Researcher: The target is an AlpA family phage regulatory protein from Paraburkholderia: MSAAQSAPRASLPSEGFVCRNQLLEVIPFSASTLARRVADGSFPKPIRVSKRLNAWNVRDVRAFIDSLDANA

The starting nanobody, numbered sequentially along its chain, is: QVQLVESGGGLVQAGGSLRLSCAASGRISSSEIFGWFRQAPGKEREIVGAIFVVVGEIYYADSVRGRVTISRDYAQNTVYLQMNSLKPEDTAVYYCAALDSSRRGGEPYDESAWYWGQGTQVTVSS

Backbone model:
């Protein structure tokens, strides 16, 4: 058997919402990096579902990813 | 323009089971998150669980994990909360809520982005 590859990151769905754990599988941030960038505005803010559950609209996440490809 | 109607509440003995339904009308079929919340007398409203419809992920609060199941009938536009092994501390008004994919983070009144039902009372006697 060949050596196992690193676990692939989950693909971002075409629409809907993702929770933090799903988001961290798509974006290469630690949980603390995500929290900091949300707080300082360098990553899209979530919708707060509850005190312990946030959701990100996939459209916002995709726009962020697209902006990385377009950086100068 | 979205309405949610909960049903299935009532009085039940401790250790019993109850199935709540949340029927949706309007544009709820395009909603991407359905949630169940509850509020006991004198307490803040708390999440019971939620389903992220597109990705199929379901969240359960720790206080109910292992005792509840959320399911969805997409064709009937209905979300269910099956509750088992009920305890007196589960006594509360239970609310269904929905959030569709048009909602974005950072908008004013993020908590008001949800559509809420009127609630259904669940009472668990000891």
């Amino acid at each position: 058997m060949s050596a196992a590859q690193s676990a692939p990151r989950a693909s971002l769905p075409s629409e809907g919402f993702v929770c933090r754990n799903q988001l961290l599988e798509v974006i290469p941030f630690s949980a603390s990096t995500l929290a900091r960038r949300v707080a300082d505005g360098s990553f899209p803010k979530p919708i707060r579902v509850s005190k312990r559950l946030n959701a990100w609209n996939v459209r916002d996440v995709r726009a962020f990813i697209d902006s990385l490809d377009a950086n100068a | 323009q979205v309405q949610l109607v909960e049903s299935g509440g009532g009085l039940v003995q401790a250790g019993g089971s109850l199935r709540l339904s949340c029927a949706a009308s309007g544009r709820i079929s395009s909603s991407e998150i359905f949630g169940w919340f509850r509020q006991a007398p004198g307490k803040e409203r708390e999440i019971v669980g939620a389903i992220f419809v597109v990705v199929g992920e379901i969240y359960y609060a720790d206080s109910v994990r292992g005792r509840v199941t959320i399911s969805r009938d997409y064709a009937q536009n209905t979300v269910y909360l099956q509750m088992n092994s009920l305890k007196p501390e589960d006594t509360a008004v239970y609310y269904c809520a929905a959030l569709d994919s048009s909602r974005r983070g950072g908008e004013p009144y993020d908590e008001s982005a949800w559509y809420w039902g009127q609630g259904t009372q669940v009472t668990v006697s000891s």

Modeller: All structures and binding effects here are predictions from modelled interfaces, not measurements.

Researcher: What happens with S to M at position 101 and R to N at position 104, both in the nanobody's CDR3?

Modeller: This mutant underperforms the starting design in silico. Originally, S101 makes a backbone hydrogen bond to target N57, while R104 lies against target N57, R59 and D60, forming a salt bridge with D60. Asparagine lacks the charge for that bridge, a plausible cost, but the mutant cannot be placed reliably.

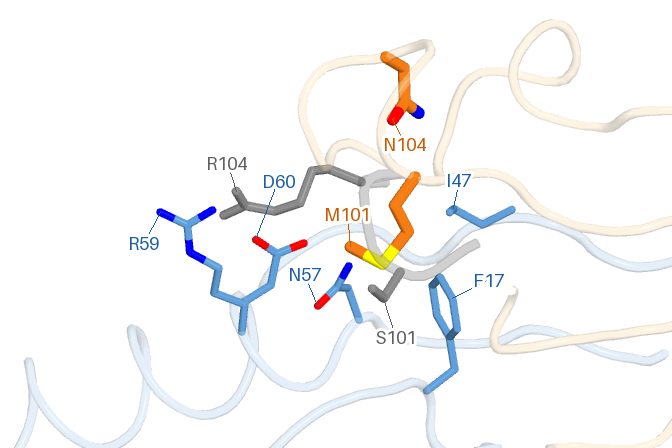
S to M at position 101 and R to N at position 104, overlaid on the earlier pose near target N57, R59 and D60, with old side chains gray, new ones orange and target residues blue. Only one of the repeated predictions is pictured each time, with dashes for its possible hydrogen bonds; the text follows the consensus of the predictions, so the two can differ.

Researcher: And D to E at position 100 with R to G at position 104?

Modeller: Predicted binding is weaker. Either acid at 100 only grazes target F17. Glycine gives up the bridge to target D60, and binder R103 loses its backbone hydrogen bond to target N57. New contacts, from binder E57 to target C19 and binder P108 to target I47, apparently fail to compensate.

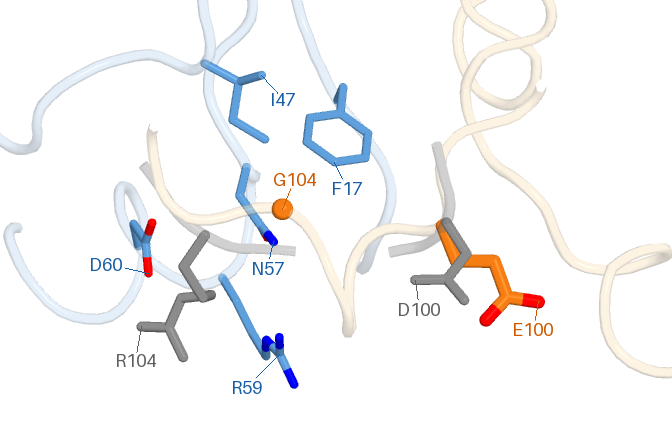
D to E at position 100 and R to G at position 104, with target F17, N57 and D60.

Researcher: How about F to Y at position 52, in CDR2, and G to Y at position 106, in CDR3?

Modeller: The pair is predicted to be deleterious. F52 nestles against target F17, V18, C19, L53 and A55, while G106 skims target K45 and P46. A hydroxyl may suit that hydrophobic patch poorly, or the loop may need glycine's flexibility. No dependable pose emerges to tell these apart.

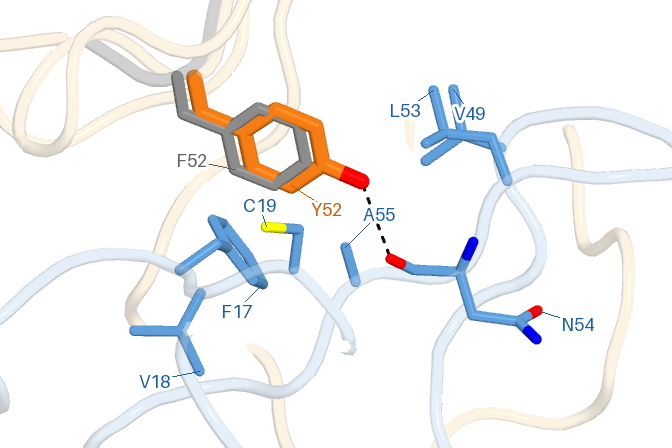
F to Y at position 52, with target F17, V18, C19, L53 and A55.

Researcher: Take V to K at position 54, L to M at position 99 and S to Q at position 101.

Modeller: The mutant underperforms in silico. V54, in CDR2, rests on target E15, L99 in CDR3 on target F17 and I47, and S101 bonds to target N57. Lysine could in principle pair with E15, but the mutant's placement is too uncertain to show that or identify the costly mutation.

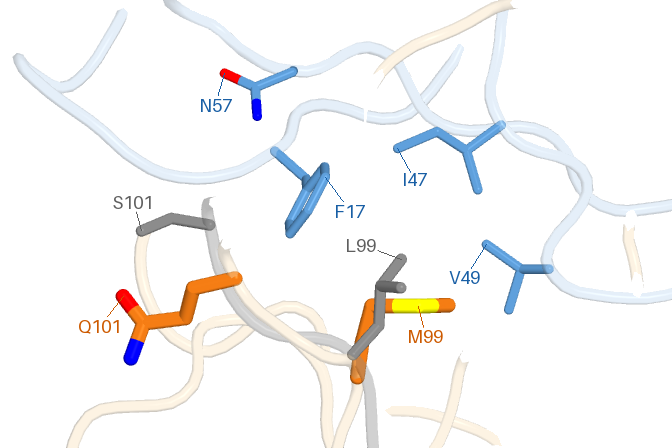
L to M at position 99 and S to Q at position 101, with target F17, I47 and N57.

Researcher: What about E to G at position 32 and I to L at position 33, in CDR1, with R to S at position 103?

Modeller: Predicted binding is stronger, and this becomes the working design. E32 touches target G16 and F17 but sits near the similarly charged E15, so glycine may relieve repulsion. L33 keeps isoleucine's contact with target F17 and also reaches V49. S103 retains the hydrogen bond to target N57, which uses the backbone. The credit cannot be divided among them.

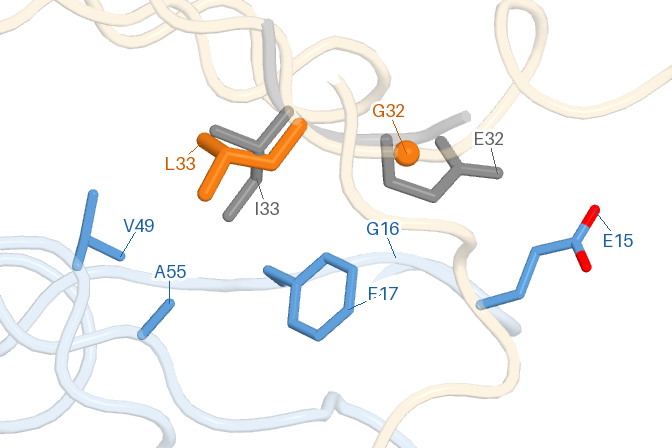
E to G at position 32 and I to L at position 33, with target E15, F17 and V49.

Researcher: On that background, what do V to I at position 55 and L to W at position 99 do?

Modeller: They are predicted to be strongly deleterious. V55, in CDR2, fits against target P13 and Q22, and L99 against target F17 and I47. Both replacements are larger, so crowding is possible, though there is no trustworthy pose to confirm it.

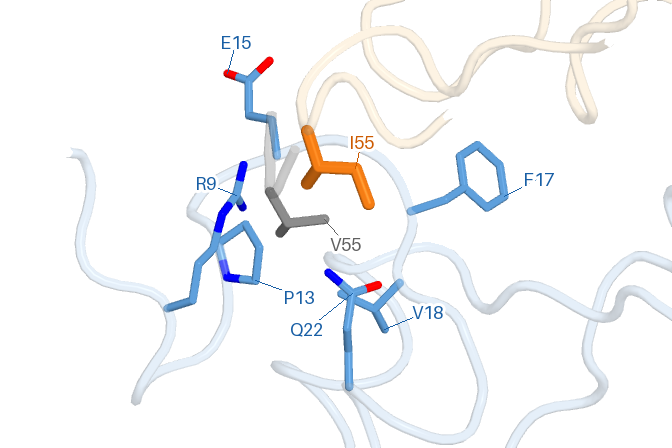
V to I at position 55, with target P13, V18 and Q22.

Researcher: Consider F to L at position 52, G to W at position 105 and G to D at position 106.

Modeller: This one underperforms the working design in silico. Leucine holds target F17, V18 and C19 but no longer reaches L53 or A55. The glycines' light contacts around target P46 disappear, and W105 merely brushes target D60. Binder S103 loses its bond to target N57, and R104 its bridge to D60. These losses seem to outweigh fresh packing on target G16, V49 and S50.

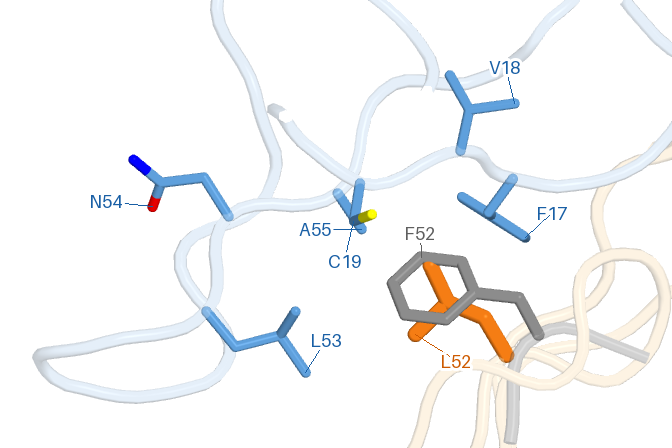
F to L at position 52, with target F17, V18, C19, L53 and A55.

Researcher: And S to I at position 31 with E to T at position 57?

Modeller: Together they are predicted to be beneficial, and both enter the working design. In CDR2, E57 only skirts target C19 and Q22, whereas T57 hydrogen bonds to Q22. In CDR1, I31 loses serine's contact with target E15, which binder V54 picks up. The new bond or the removal of an acid might help, but neither is isolated.

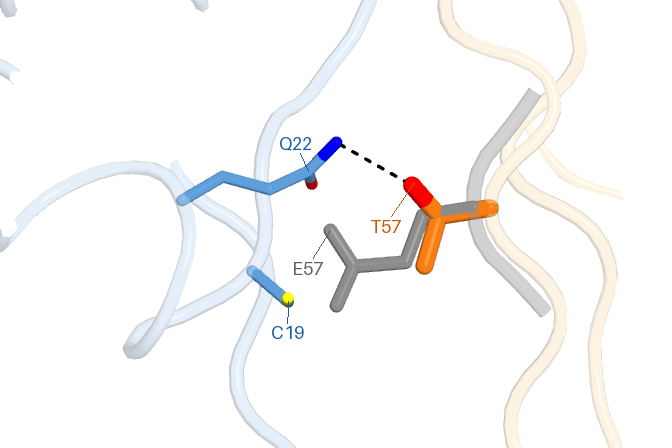
E to T at position 57, with target C19 and Q22.

Researcher: What follows from L to M at position 33 and F to R at position 52?

Modeller: Predicted binding is much weaker, and the mutant has no well-defined pose. L33 by now touches target F17, V49 and A55 only lightly. The likelier problem is replacing the ring of F52 with a charged group on the hydrophobic patch around target V18.

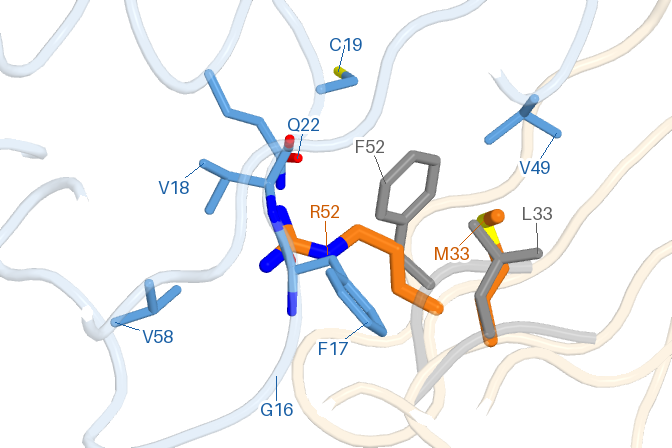
L to M at position 33 and F to R at position 52, overlaid on the earlier pose near target F17, V18, C19 and V49.

Researcher: Within CDR3, how do S to V at position 103, G to T at position 106 and P to E at position 108 fare?

Modeller: They are predicted to be neutral, so the working design stands. V103 keeps the backbone bond to target N57 and adds packing against target I47. T106 turns a faint contact with target P46 into a backbone hydrogen bond, E108 newly grazes target R48, and binder E107 gains a salt bridge to target K45. The contacts do not explain why this brings no gain.

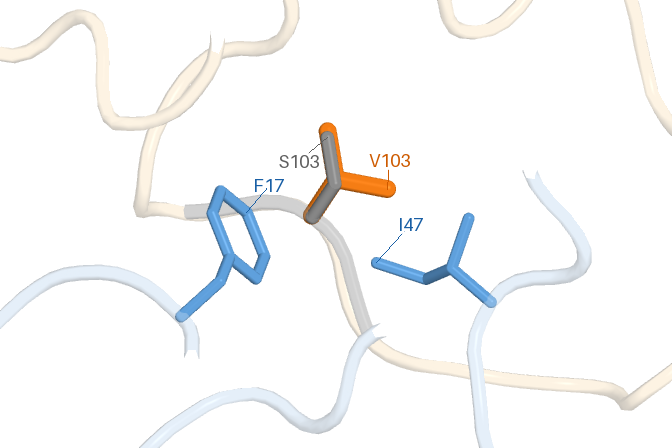
S to V at position 103, with target F17 and I47.

Researcher: What about F to P at position 52 and Y to W at position 109?

Modeller: The mutant underperforms by a wide margin in silico and cannot be positioned with confidence. Y109, in CDR3, has no lasting target contact to lose. Proline removes the aromatic ring spanning target F17 to A55 and may distort CDR2, making it the stronger suspect.

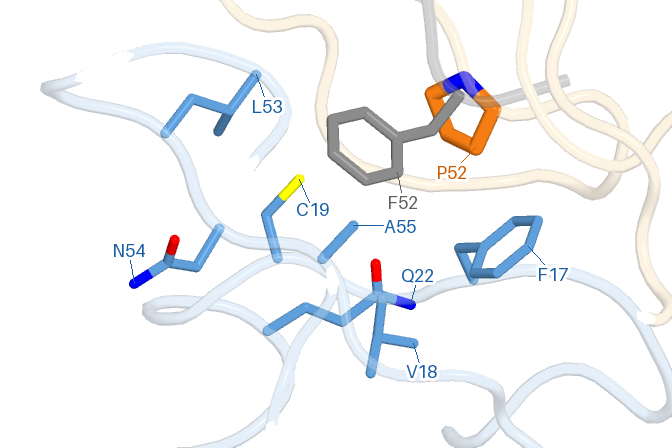
F to P at position 52, with target F17, V18, L53 and A55.

Researcher: And F to Y at position 52 combined with R to I at position 104?

Modeller: That combination is predicted to be highly deleterious. Tyrosine adds a polar group to the ring serving the hydrophobic patch, and isoleucine cannot replace arginine's salt bridge to target D60. Either could be responsible, and the new contacts remain unresolved.

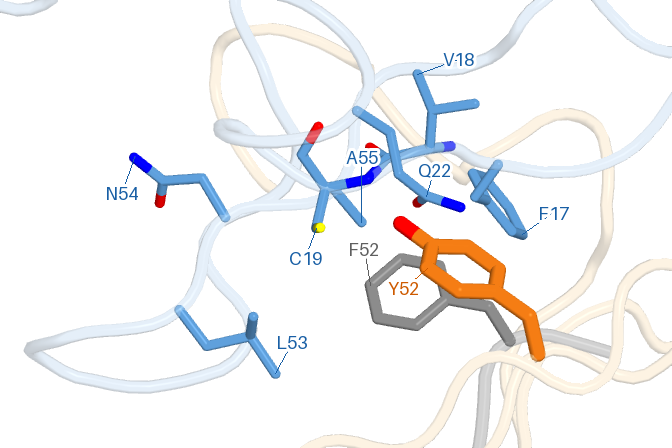
F to Y at position 52, overlaid on the earlier pose near target F17, V18, C19 and L53.

Researcher: Next is V to A at position 54 with A to F at position 113.

Modeller: This mutant outperforms the working design in silico and replaces it. The smaller A54 stays against target P13 but lets go of E15. Position 113, in CDR3, has no persistent target contact with either residue. An effect on loop shape is conceivable, but the contacts leave the gain unexplained.

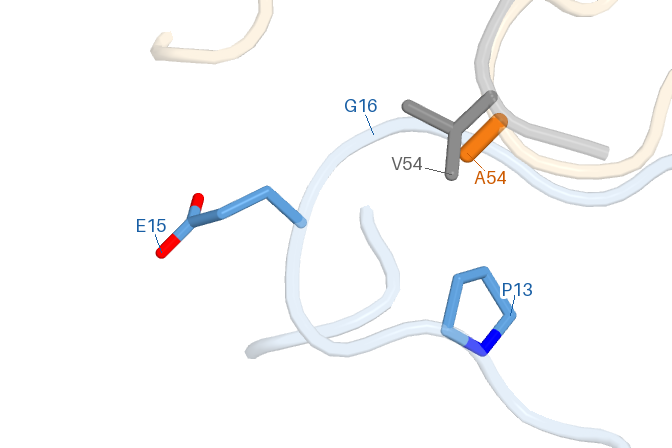
V to A at position 54, with target P13, E15 and G16.

Researcher: How does G to S at position 32 fare alongside F to L at position 52?

Modeller: Predicted binding is far weaker. Serine settles against target G16 and F17, where glycine only brushes F17. Leucine, however, again misses target L53 and A55. That repeated loss suggests a hydrophobic side chain here also needs phenylalanine's reach.

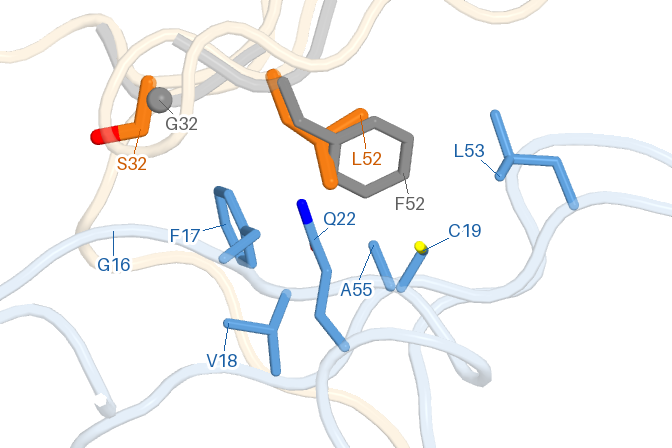
G to S at position 32 and F to L at position 52, with target G16, F17, L53 and A55.

Researcher: Take F to N at position 52, S to A at position 103 and R to G at position 104.

Modeller: The set is predicted to be strongly deleterious, with no reliable pose. Alanine could in principle keep S103's backbone bond to target N57. But small, polar asparagine seems a poor match for the hydrophobic patch, and glycine cannot bridge to target D60.

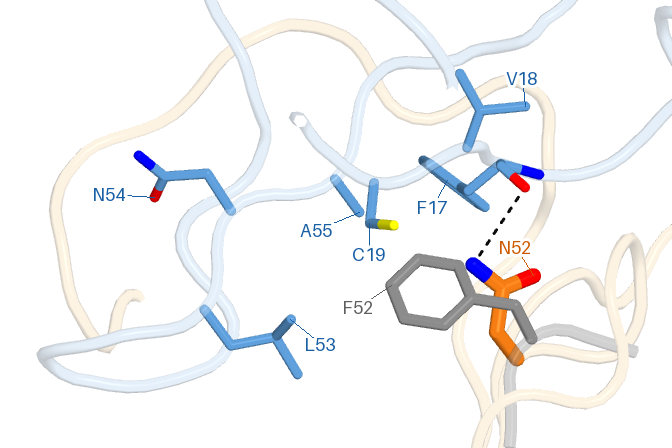
F to N at position 52, with target F17, V18, C19, L53 and A55.

Researcher: What about T to A at position 57 and S to R at position 101?

Modeller: Predicted binding is essentially unchanged, and neither is kept. Binder T57 now only grazes target Q22, as does alanine, so its earlier hydrogen bond looks dispensable. R101 preserves serine's backbone bond to target N57, which suggests room for a long side chain.

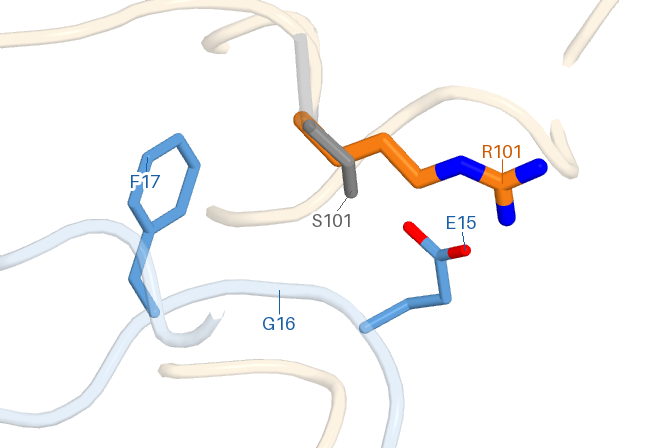
S to R at position 101, with target E15, G16 and F17.

Researcher: And D to L at position 100 with G to R at position 106?

Modeller: The pair is predicted to be neutral and is not carried forward. Leucine, like aspartate, scarcely meets target F17, and arginine loses only glycine's faint contacts with target K45 and P46. Both positions appear peripheral.

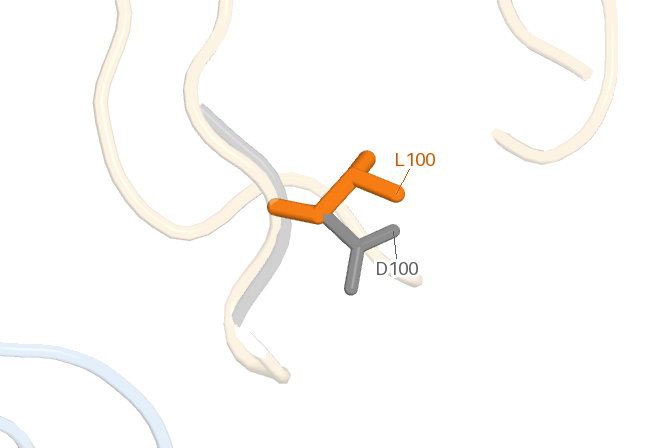
D to L at position 100, with no target residue near enough to draw.

Researcher: What happens with L to V at position 33, L to I at position 99 and R to M at position 104?

Modeller: This mutant greatly underperforms in silico. V33 sits against target F17 but drops leucine's light contacts with V49 and A55, while I99 still meets target F17 and I47. M104 loses target N57 and the bridge to D60, only skimming target I47. The missing charge pair is the clearest loss, though the branched replacements may contribute.

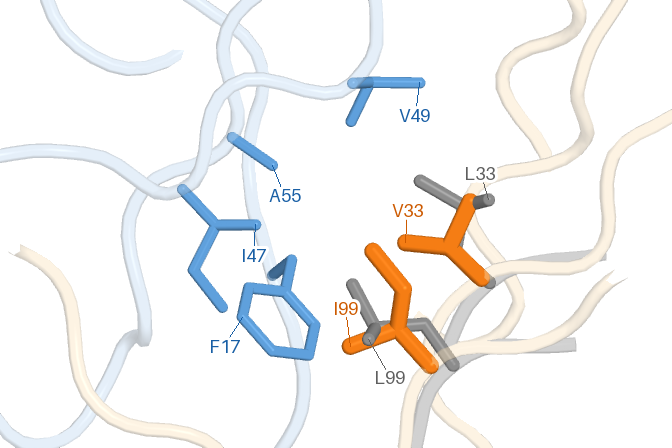
L to V at position 33 and L to I at position 99, with target F17, I47, V49 and A55.

Researcher: Which design is best overall?

Modeller: The working design that gained A54 and F113, which also carries I31, G32, L33, T57 and S103. It far outperforms the start in silico, with a confidently modelled interface: QVQLVESGGGLVQAGGSLRLSCAASGRISSIGLFGWFRQAPGKEREIVGAIFVAVGTIYYADSVRGRVTISRDYAQNTVYLQMNSLKPEDTAVYYCAALDSSSRGGEPYDESFWYWGQGTQVTVSS

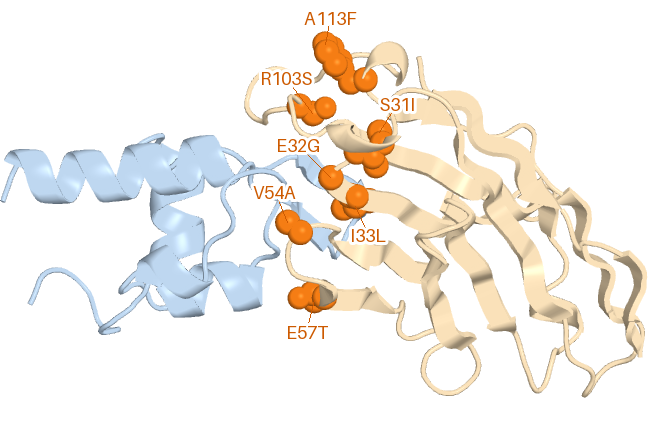
The final complex, with the target pale blue, the binder pale orange and side chains that differ from the start as orange spheres.

Researcher: So what does this target want from a binder?

Modeller: The predictions favor hydrophobic cover for its strands and the loop around F17. That means binder F52 across target F17, V18, C19, L53 and A55, binder L99 on target F17 and I47, and binder W114 on target V49. Compact A54 and V55 suit target P13.

They also favor binder R104 pairing with target D60, and the backbone at binder 101 and 103 bonding to target N57, where side chains can vary. Binder I47 on target S50, Y59 on target L53 and the bridge from binder D62 to target R52 complete the interface, though no mutant tests them.

The predictions argue against replacing F52 or R104, and more tentatively against changing L99 or placing an acid beside target E15. Every mutant altering 52, 99 or 104 underperforms in silico, although each carries other mutations too. Extra contacts around target K45 and P46 bring no predicted gain.